Q: The target is a glyoxalase/fosfomycin resistance/dioxygenase domain-containing protein from Spiroplasma.

Target sequence: MQLEDNSKQYVIVELNIQNAKKAIKFYEKALGAEIIEVLTGEKLPINNPYSLILRNKIIHAKLNFKGTLIFISDKITPRANEKCSEVRCNRSTVSVCLSLDSEWEFERLFYNLAADGEITMPISNQYWGAKLGIVEDNFGVTWTLSYKNP

Starting minibinder: SPSRAEQIRVRVETREEGGIVTRRYVYEYDDPDIRVRMELTITLDKNDPSKLSVELKVEAEATGNKEEAEEVEADMLNEVFLAIKKAYLQR

A model of the two together, with the target as the first chain:
Amino acid sequence: MQLEDNSKQYVIVELNIQNAKKAIKFYEKALGAEIIEVLTGEKLPINNPYSLILRNKIIHAKLNFKGTLIFISDKITPRANEKCSEVRCNRSTVSVCLSLDSEWEFERLFYNLAADGEITMPISNQYWGAKLGIVEDNFGVTWTLSYKNP
Amino acid sequence: SPSRAEQIRVRVETREEGGIVTRRYVYEYDDPDIRVRMELTITLDKNDPSKLSVELKVEAEATGNKEEAEEVEADMLNEVFLAIKKAYLQR
Repeated sequence: MQLEDNSKQYVIVELNIQNAKKAIKFYEKALGAEIIEVLTGEKLPINNPYSLILRNKIIHAKLNFKGTLIFISDKITPRANEKCSEVRCNRSTVSVCLSLDSEWEFERLFYNLAADGEITMPISNQYWGAKLGIVEDNFGVTWTLSYKNP
Repeated sequence: SPSRAEQIRVRVETREEGGIVTRRYVYEYDDPDIRVRMELTITLDKNDPSKLSVELKVEAEATGNKEEAEEVEADMLNEVFLAIKKAYLQR
């Protein structure tokens, strides 16, 4: 019996990360994600140095991955800690899990995400018949990818 | 050491007249390295949510350690940016 499926998403991952403009372009290439909306601070008035800083930041961005929305926003960091804008400064206790239906796509996306990142669990066969890998990308986001043979 | 976000004082005032909602945030922080006050005013027209306007006024005096002052400034800007984002998402 069919259910009415309005493609409503009750849980949306929001990535609050440094250098979000670069991250958005990276995820577009690495995941094939579609950029749905990008809102920047560009319309903020230029009346002090602080508002100028905010003008180039991502207030809110929406990406679409296979019908699922992912949100992204900028995290502002001190100039003294610009070097900490790399992977280690964004470490999170949450992992984004991707369950993929194609072994080729699973491997491709996994290594795409790992570019300049850190593979924390290499692709391996699990005893229940799935392949699984874990990577922390260059923006500090942890991804768990899985593929299960039909 | 204590979180700076816990040490930033914030006051919020909201007024609504004729479908125009104005929300004013005043953020203040003061220690030996820096004194900073940021006033954020967000105005939203409920009849036209695309007309969200933002005004930011800043008074800052850094007199101590430069790196510590820069951390405070970044923490304050993150609070301001979060308020702007919330207003955008709730419009």

A: All structures and changes in binding described here are computed, and none has been checked by measurement.

Q: The first binder mutant has S to G at position 1, V to A at position 54 and A to K at position 60. S1 has no steady contact, V54 rests on target L44, and A60 grazes target Y50. What happens?

A: Predicted affinity falls, so the starting design remains the template. K60 hydrogen-bonds to Y50, but A54 only brushes L44 and P45, and the binder helix loses packing on target I76, T77 and P78. No single replacement can be blamed.

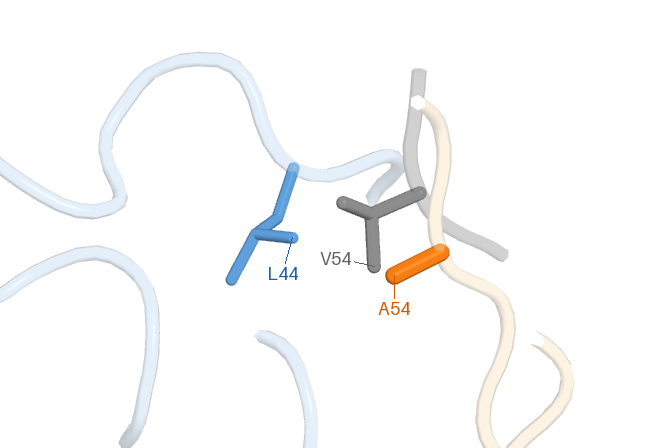
V to A at position 54 beside L44, with the old side chain gray, the new one orange and target residues blue. Here and below, any dashes link polar atoms that lie close in one sampled model; the text follows the consensus of the predictions, so the two can differ.

Q: Binder E67 touches target A80, E70 hydrogen-bonds to A80's backbone, and F81 lies against target L54, K57, I58, I59 and I76. What about E to L at position 67, E to I at 70 and F to V at 81?

A: This is predicted to destabilize the complex. L67 loses contact, I70 meets target P78, and V81 retains only I59. Valine is probably too short for that largely hydrophobic patch.

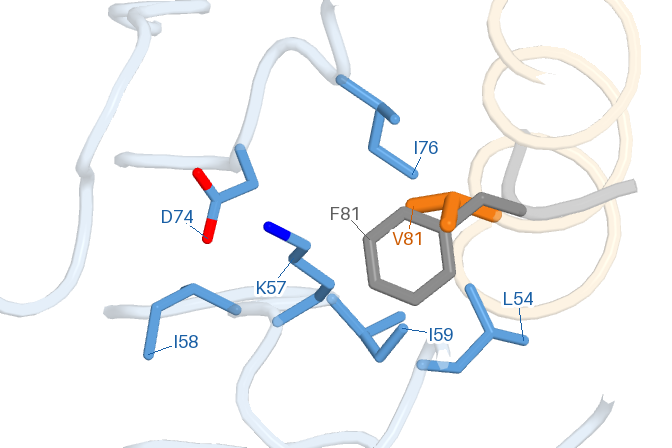
F to V at position 81, near target L54, I59 and I76.

Q: Take A to N at position 74, L to W at 77 and Y to K at 88. A74 sits on target T77 and P78, and L77 on Y50, I53, L54 and I76. Y88 hydrogen-bonds to target E37 and touches L39 and H60.

A: Predicted affinity falls sharply, and no reliable binding pose emerges. Larger side chains at 74 and 77 may crowd the helix off the target.

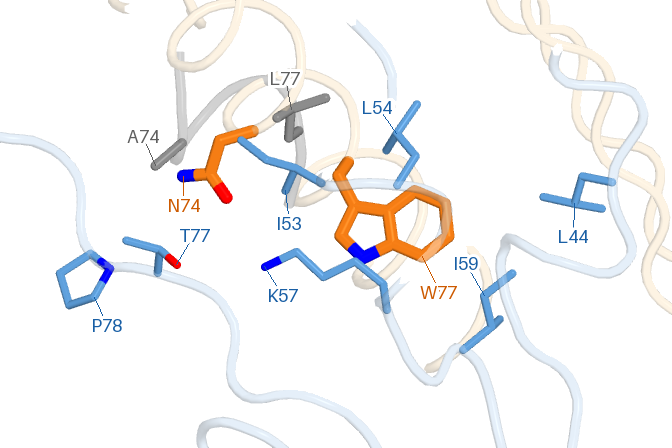
L to W at position 77 and A to N at 74, near target I53, L54, T77 and P78.

Q: And E to Q at position 70, E to G at 73 and L to G at 89? E70 bonds to target A80, E73 both hydrogen-bonds to and leans on target Y50, and L89 touches target H60.

A: Predicted affinity falls, with the binder's placement uncertain. Glycine removes side-chain contacts and tends to weaken helices, and either could matter.

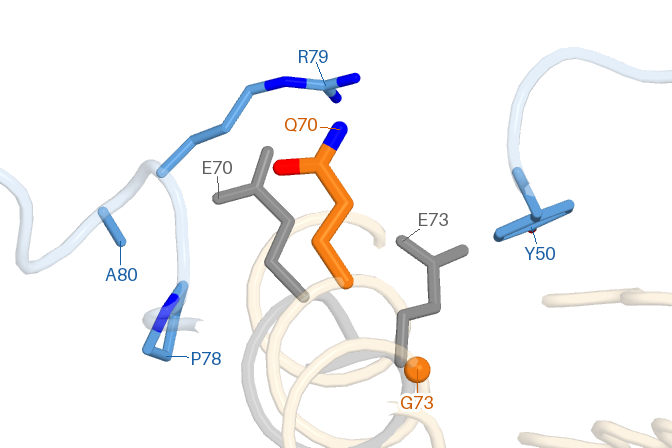
E to G at position 73 and E to Q at 70, overlaid on the template's pose near target Y50 and A80.

Q: What of V to T at position 10, P to K at 32 and L to A at 82, where none of the old residues steadily touches the target?

A: Predicted affinity is essentially unchanged, and the template stays. The new residues make no steady contact either, which probably explains the tolerance.

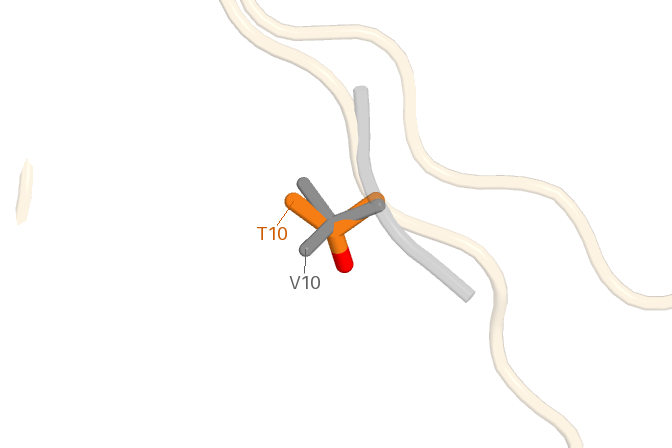
V to T at position 10, with no target residue close enough to show.

Q: Binder L56 makes a backbone hydrogen bond to target N48, while E73 holds Y50 and L89 touches H60. How do L to E at position 56, E to F at 73 and L to D at 89 fare?

A: They are predicted to destabilize the complex greatly, leaving no trustworthy pose. Phenylalanine cannot supply E73's hydrogen bond, and charges may be poor substitutes for the leucines.

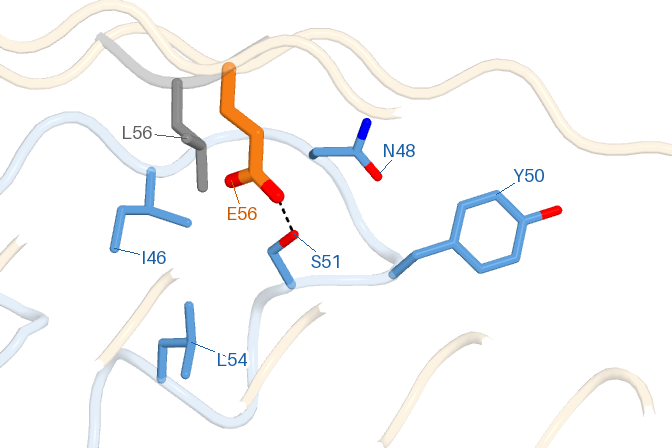
L to E at position 56, near target I46, N48, Y50 and L54.

Q: Suppose we take E to M at position 71, E to I at 73 and A to L at 74. E71 touches target P78, E73 bonds to Y50, and A74 sits on T77 and P78.

A: Predicted affinity falls. M71 loses contact, I73 touches Y50 without a hydrogen bond, and L74 only grazes target I53. Binder N78 also loses its bond to the backbone of target I76, suggesting that leucine pushes the helix away.

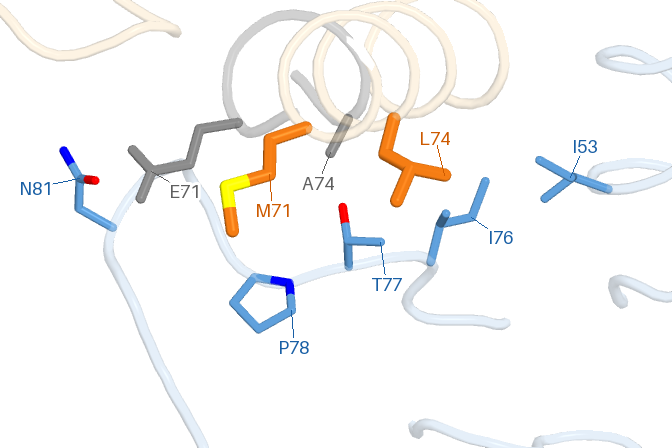
A to L at position 74 and E to M at 71, near target I53, I76, T77 and P78.

Q: Binder M38 and E73 both contact target Y50, and E67 touches A80. What follows from M to Q at position 38, E to D at 67 and E to V at 73?

A: The binder shifts, and predicted affinity falls. Q38 and D67 make no steady contact, while V73 offers Y50 only packing. Binder R91 gains a salt bridge to target E37 but nears the like-charged K62. A weaker hold on Y50 may permit the shift.

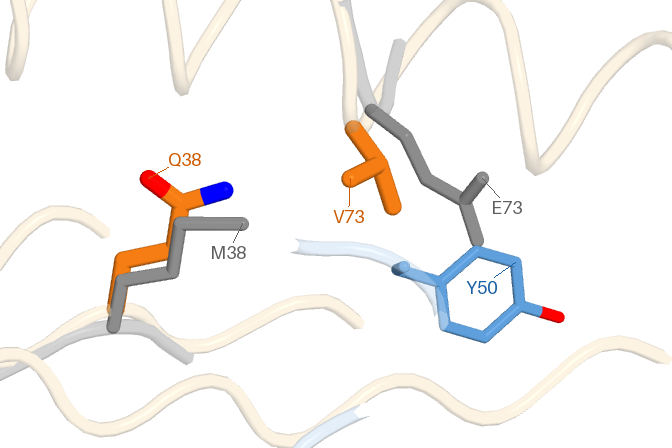
E to V at position 73 and M to Q at 38 beside target Y50, with the old binder overlaid on the new pose.

Q: Consider E to R at position 70, L to V at 77 and F to A at 81. E70 bonds to target A80, while L77 and F81 cover the patch around target L54 and I76.

A: The mutant is predicted to destabilize the complex. R70 loses contact, V77 keeps only Y50 and L54, and A81 hardly reaches the surface. The patch is probably underfilled.

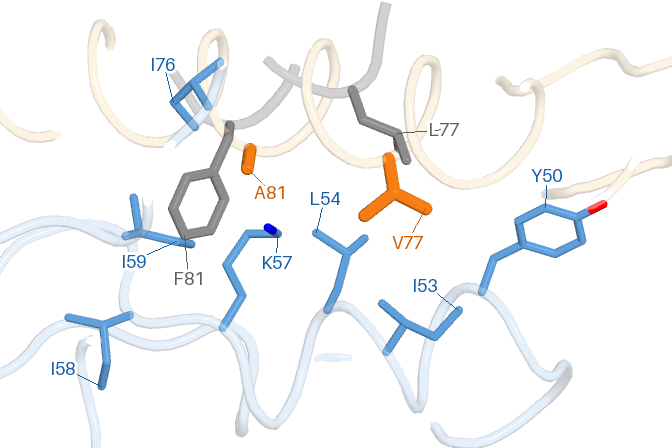
F to A at position 81 and L to V at 77, near target Y50, L54, I59 and I76.

Q: What about L to R at position 77 and F to Y at 81, both on that patch, with L to S at 89, which touches target H60?

A: Predicted affinity falls steeply, without a dependable pose. Burying a charge or hydroxyl against nonpolar residues is a plausible cost.

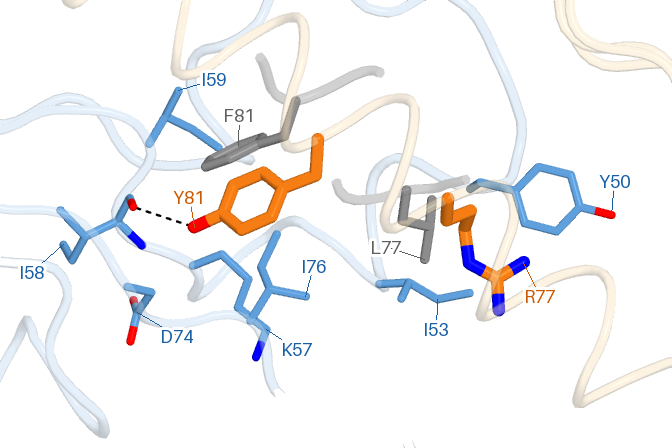
F to Y at position 81 and L to R at 77, near target Y50, I53, I59 and I76.

Q: Another mutant has V to I at position 58, E to R at 73 and F to G at 81. V58 and E73 contact target Y50, and F81 covers the patch.

A: Predicted affinity falls. I58 still touches Y50, but R73 lets go, as do binder M38 and L77, and G81 merely skims target I59. Both sites seem to lose their grip.

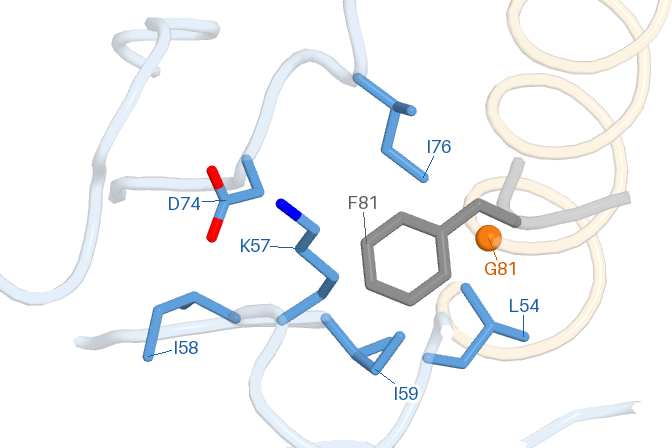
F to G at position 81, near target L54, I59 and I76.

Q: How about A to K at position 60, E to F at 71 and F to M at 81? A60 grazes target Y50, E71 touches P78, and F81 covers the patch.

A: Predicted affinity rises greatly, and this becomes the template. K60 hydrogen-bonds to Y50, F71 lies against target P78 and R88, and M81 meets target L54, K57, D74 and I76. An aromatic ring suits proline, and flexible methionine may fit the patch better than a rigid ring. Credit cannot be divided, and K60 made the same bond in the first mutant, where predicted affinity fell.

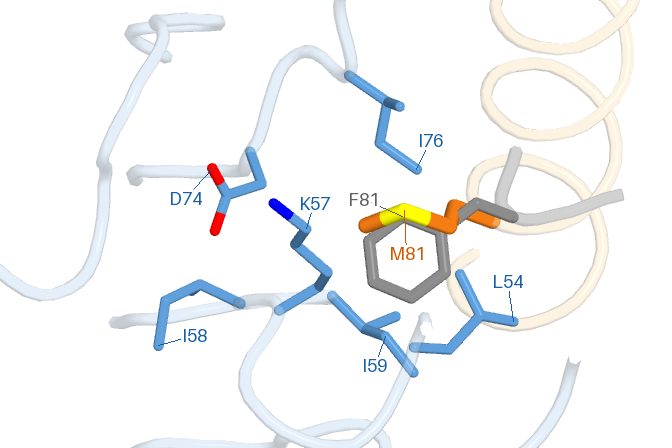
F to M at position 81, near target L54, K57, D74 and I76.

Q: In this template, binder E73 bonds to target Y50, A74 sits on I76 and T77, and N78 bonds to I76's backbone. What do E to Y at position 73, A to Y at 74 and N to M at 78 do?

A: They are predicted to destabilize the complex severely. Y73 only brushes target I53, Y74 touches I76 and P78, and M78 touches K75 and I76. Packing apparently cannot make up for the lost hydrogen bonds.

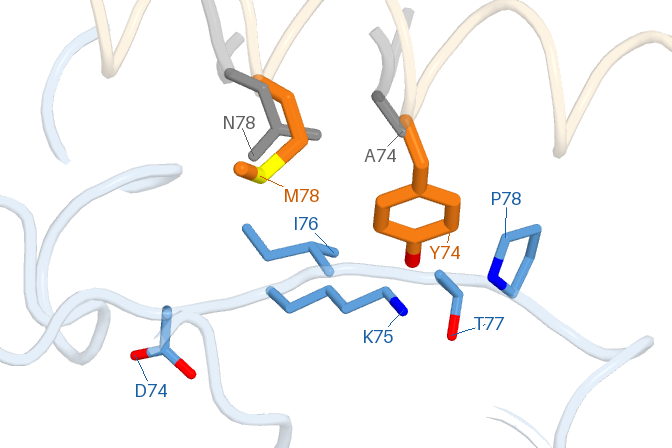
A to Y at position 74 and N to M at 78, near target K75, I76 and P78.

Q: Take K to F at position 57, F to A at 71 and K to F at 85. Binder K57 grazes target N48, F71 covers P78 and R88, and K85 forms a salt bridge with E14 while touching I59 and H60.

A: Predicted affinity falls. F57 still only grazes N48, A71 scarcely reaches P78, and F85 keeps just H60. Losing the ring, the salt bridge or both is the likely cause.

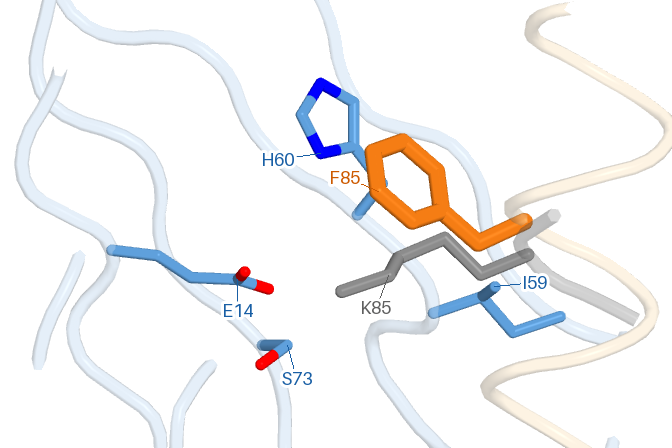
K to F at position 85, near target E14, I59 and H60.

Q: And R to Y at position 4, V to A at 54 and E to M at 67? R4 has no steady contact, V54 rests on target L44, and E67 now forms a salt bridge with target R79.

A: This is predicted to stabilize the complex and becomes the template. Y4 and M67 make no steady contact, and A54 only brushes L44 and P45, so their own contacts don't explain the gain. Elsewhere, binder S1 bonds to target N81, M38 returns to Y50 and E55 meets P45, perhaps through a small repositioning.

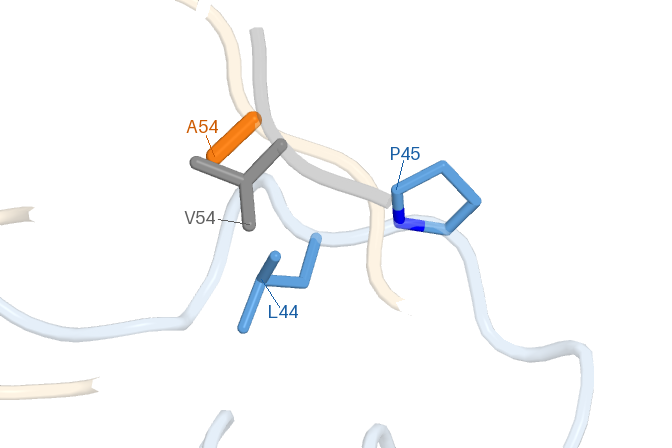
V to A at position 54, beside target L44 and P45.

Q: Binder A74 now sits on target I76 and P78, L77 lies on Y50, L54 and I76, and V80 grazes L54. What about A to R at position 74, L to K at 77 and V to K at 80?

A: Predicted affinity falls heavily, and no pose can be trusted. Long, charged side chains probably suit this hydrophobic surface poorly.

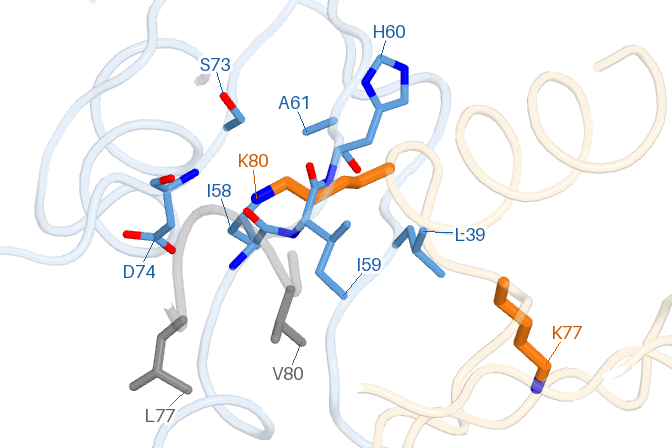
L to K at position 77 and V to K at 80, overlaid on the template's pose near target I58, I59 and D74.

Q: What happens with L to Y at position 56, A to S at 74 and Y to R at 88? L56 bonds through its backbone to target N48, A74 sits on I76 and P78, and Y88 bonds to E37 while touching L39.

A: A large destabilization of the complex is predicted. Y56 keeps its bond and adds contacts with target Y50, S51 and L54, S74 stays against I76 and P78, and R88 forms a salt bridge with E37. However, binder E73 loses its hydrogen bond to Y50 and M38 pulls away, so the tyrosine may disturb that site.

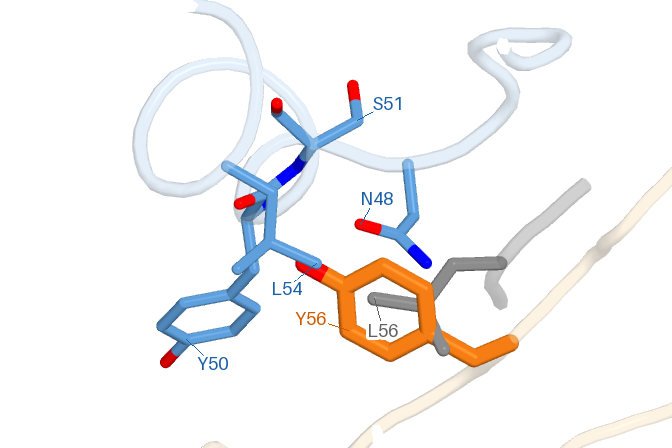
L to Y at position 56, near target N48, Y50, S51 and L54.

Q: Which design is best overall?

A: The current template, whose predicted affinity is far above the start and whose modelled interface is confident. It carries R to Y at position 4, V to A at 54, A to K at 60, E to M at 67, E to F at 71 and F to M at 81.

Final sequence: SPSYAEQIRVRVETREEGGIVTRRYVYEYDDPDIRVRMELTITLDKNDPSKLSAELKVEKEATGNKMEAEFVEADMLNEVMLAIKKAYLQR

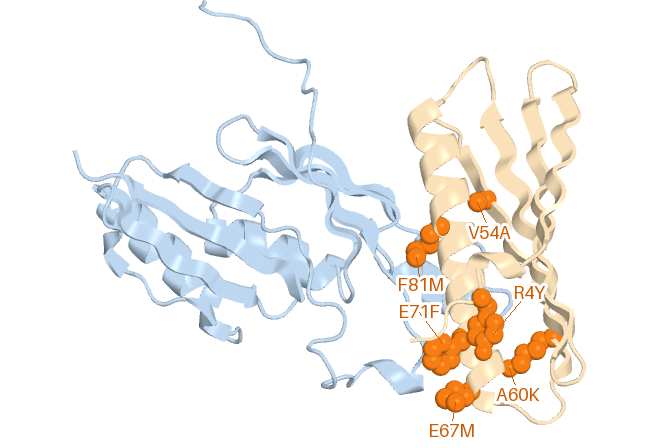
The final complex, with the target pale blue, the binder pale orange and side chains that differ from the start as orange spheres.

Q: What does this target want from a binder?

A: Replacements came in groups, so single-position preferences are inferences. The predictions favor a helix with a hydrophobic center: small alanine at 74, leucine at 77 and methionine at 81 around target L54 and I76, plus an aromatic ring at 71 on target P78.

Around that center, they favor binder E73 bonding to target Y50, N78 to the backbone of I76, K85 to E14 and Y88 to E37, with L89 against H60. On the binder's strands, M38 and V58 touch Y50, and L56 bonds to N48.

They disfavor replacing E73, enlarging 74, putting charge at 77, shortening 81 to valine or less, and placing glycine or polar residues at 89.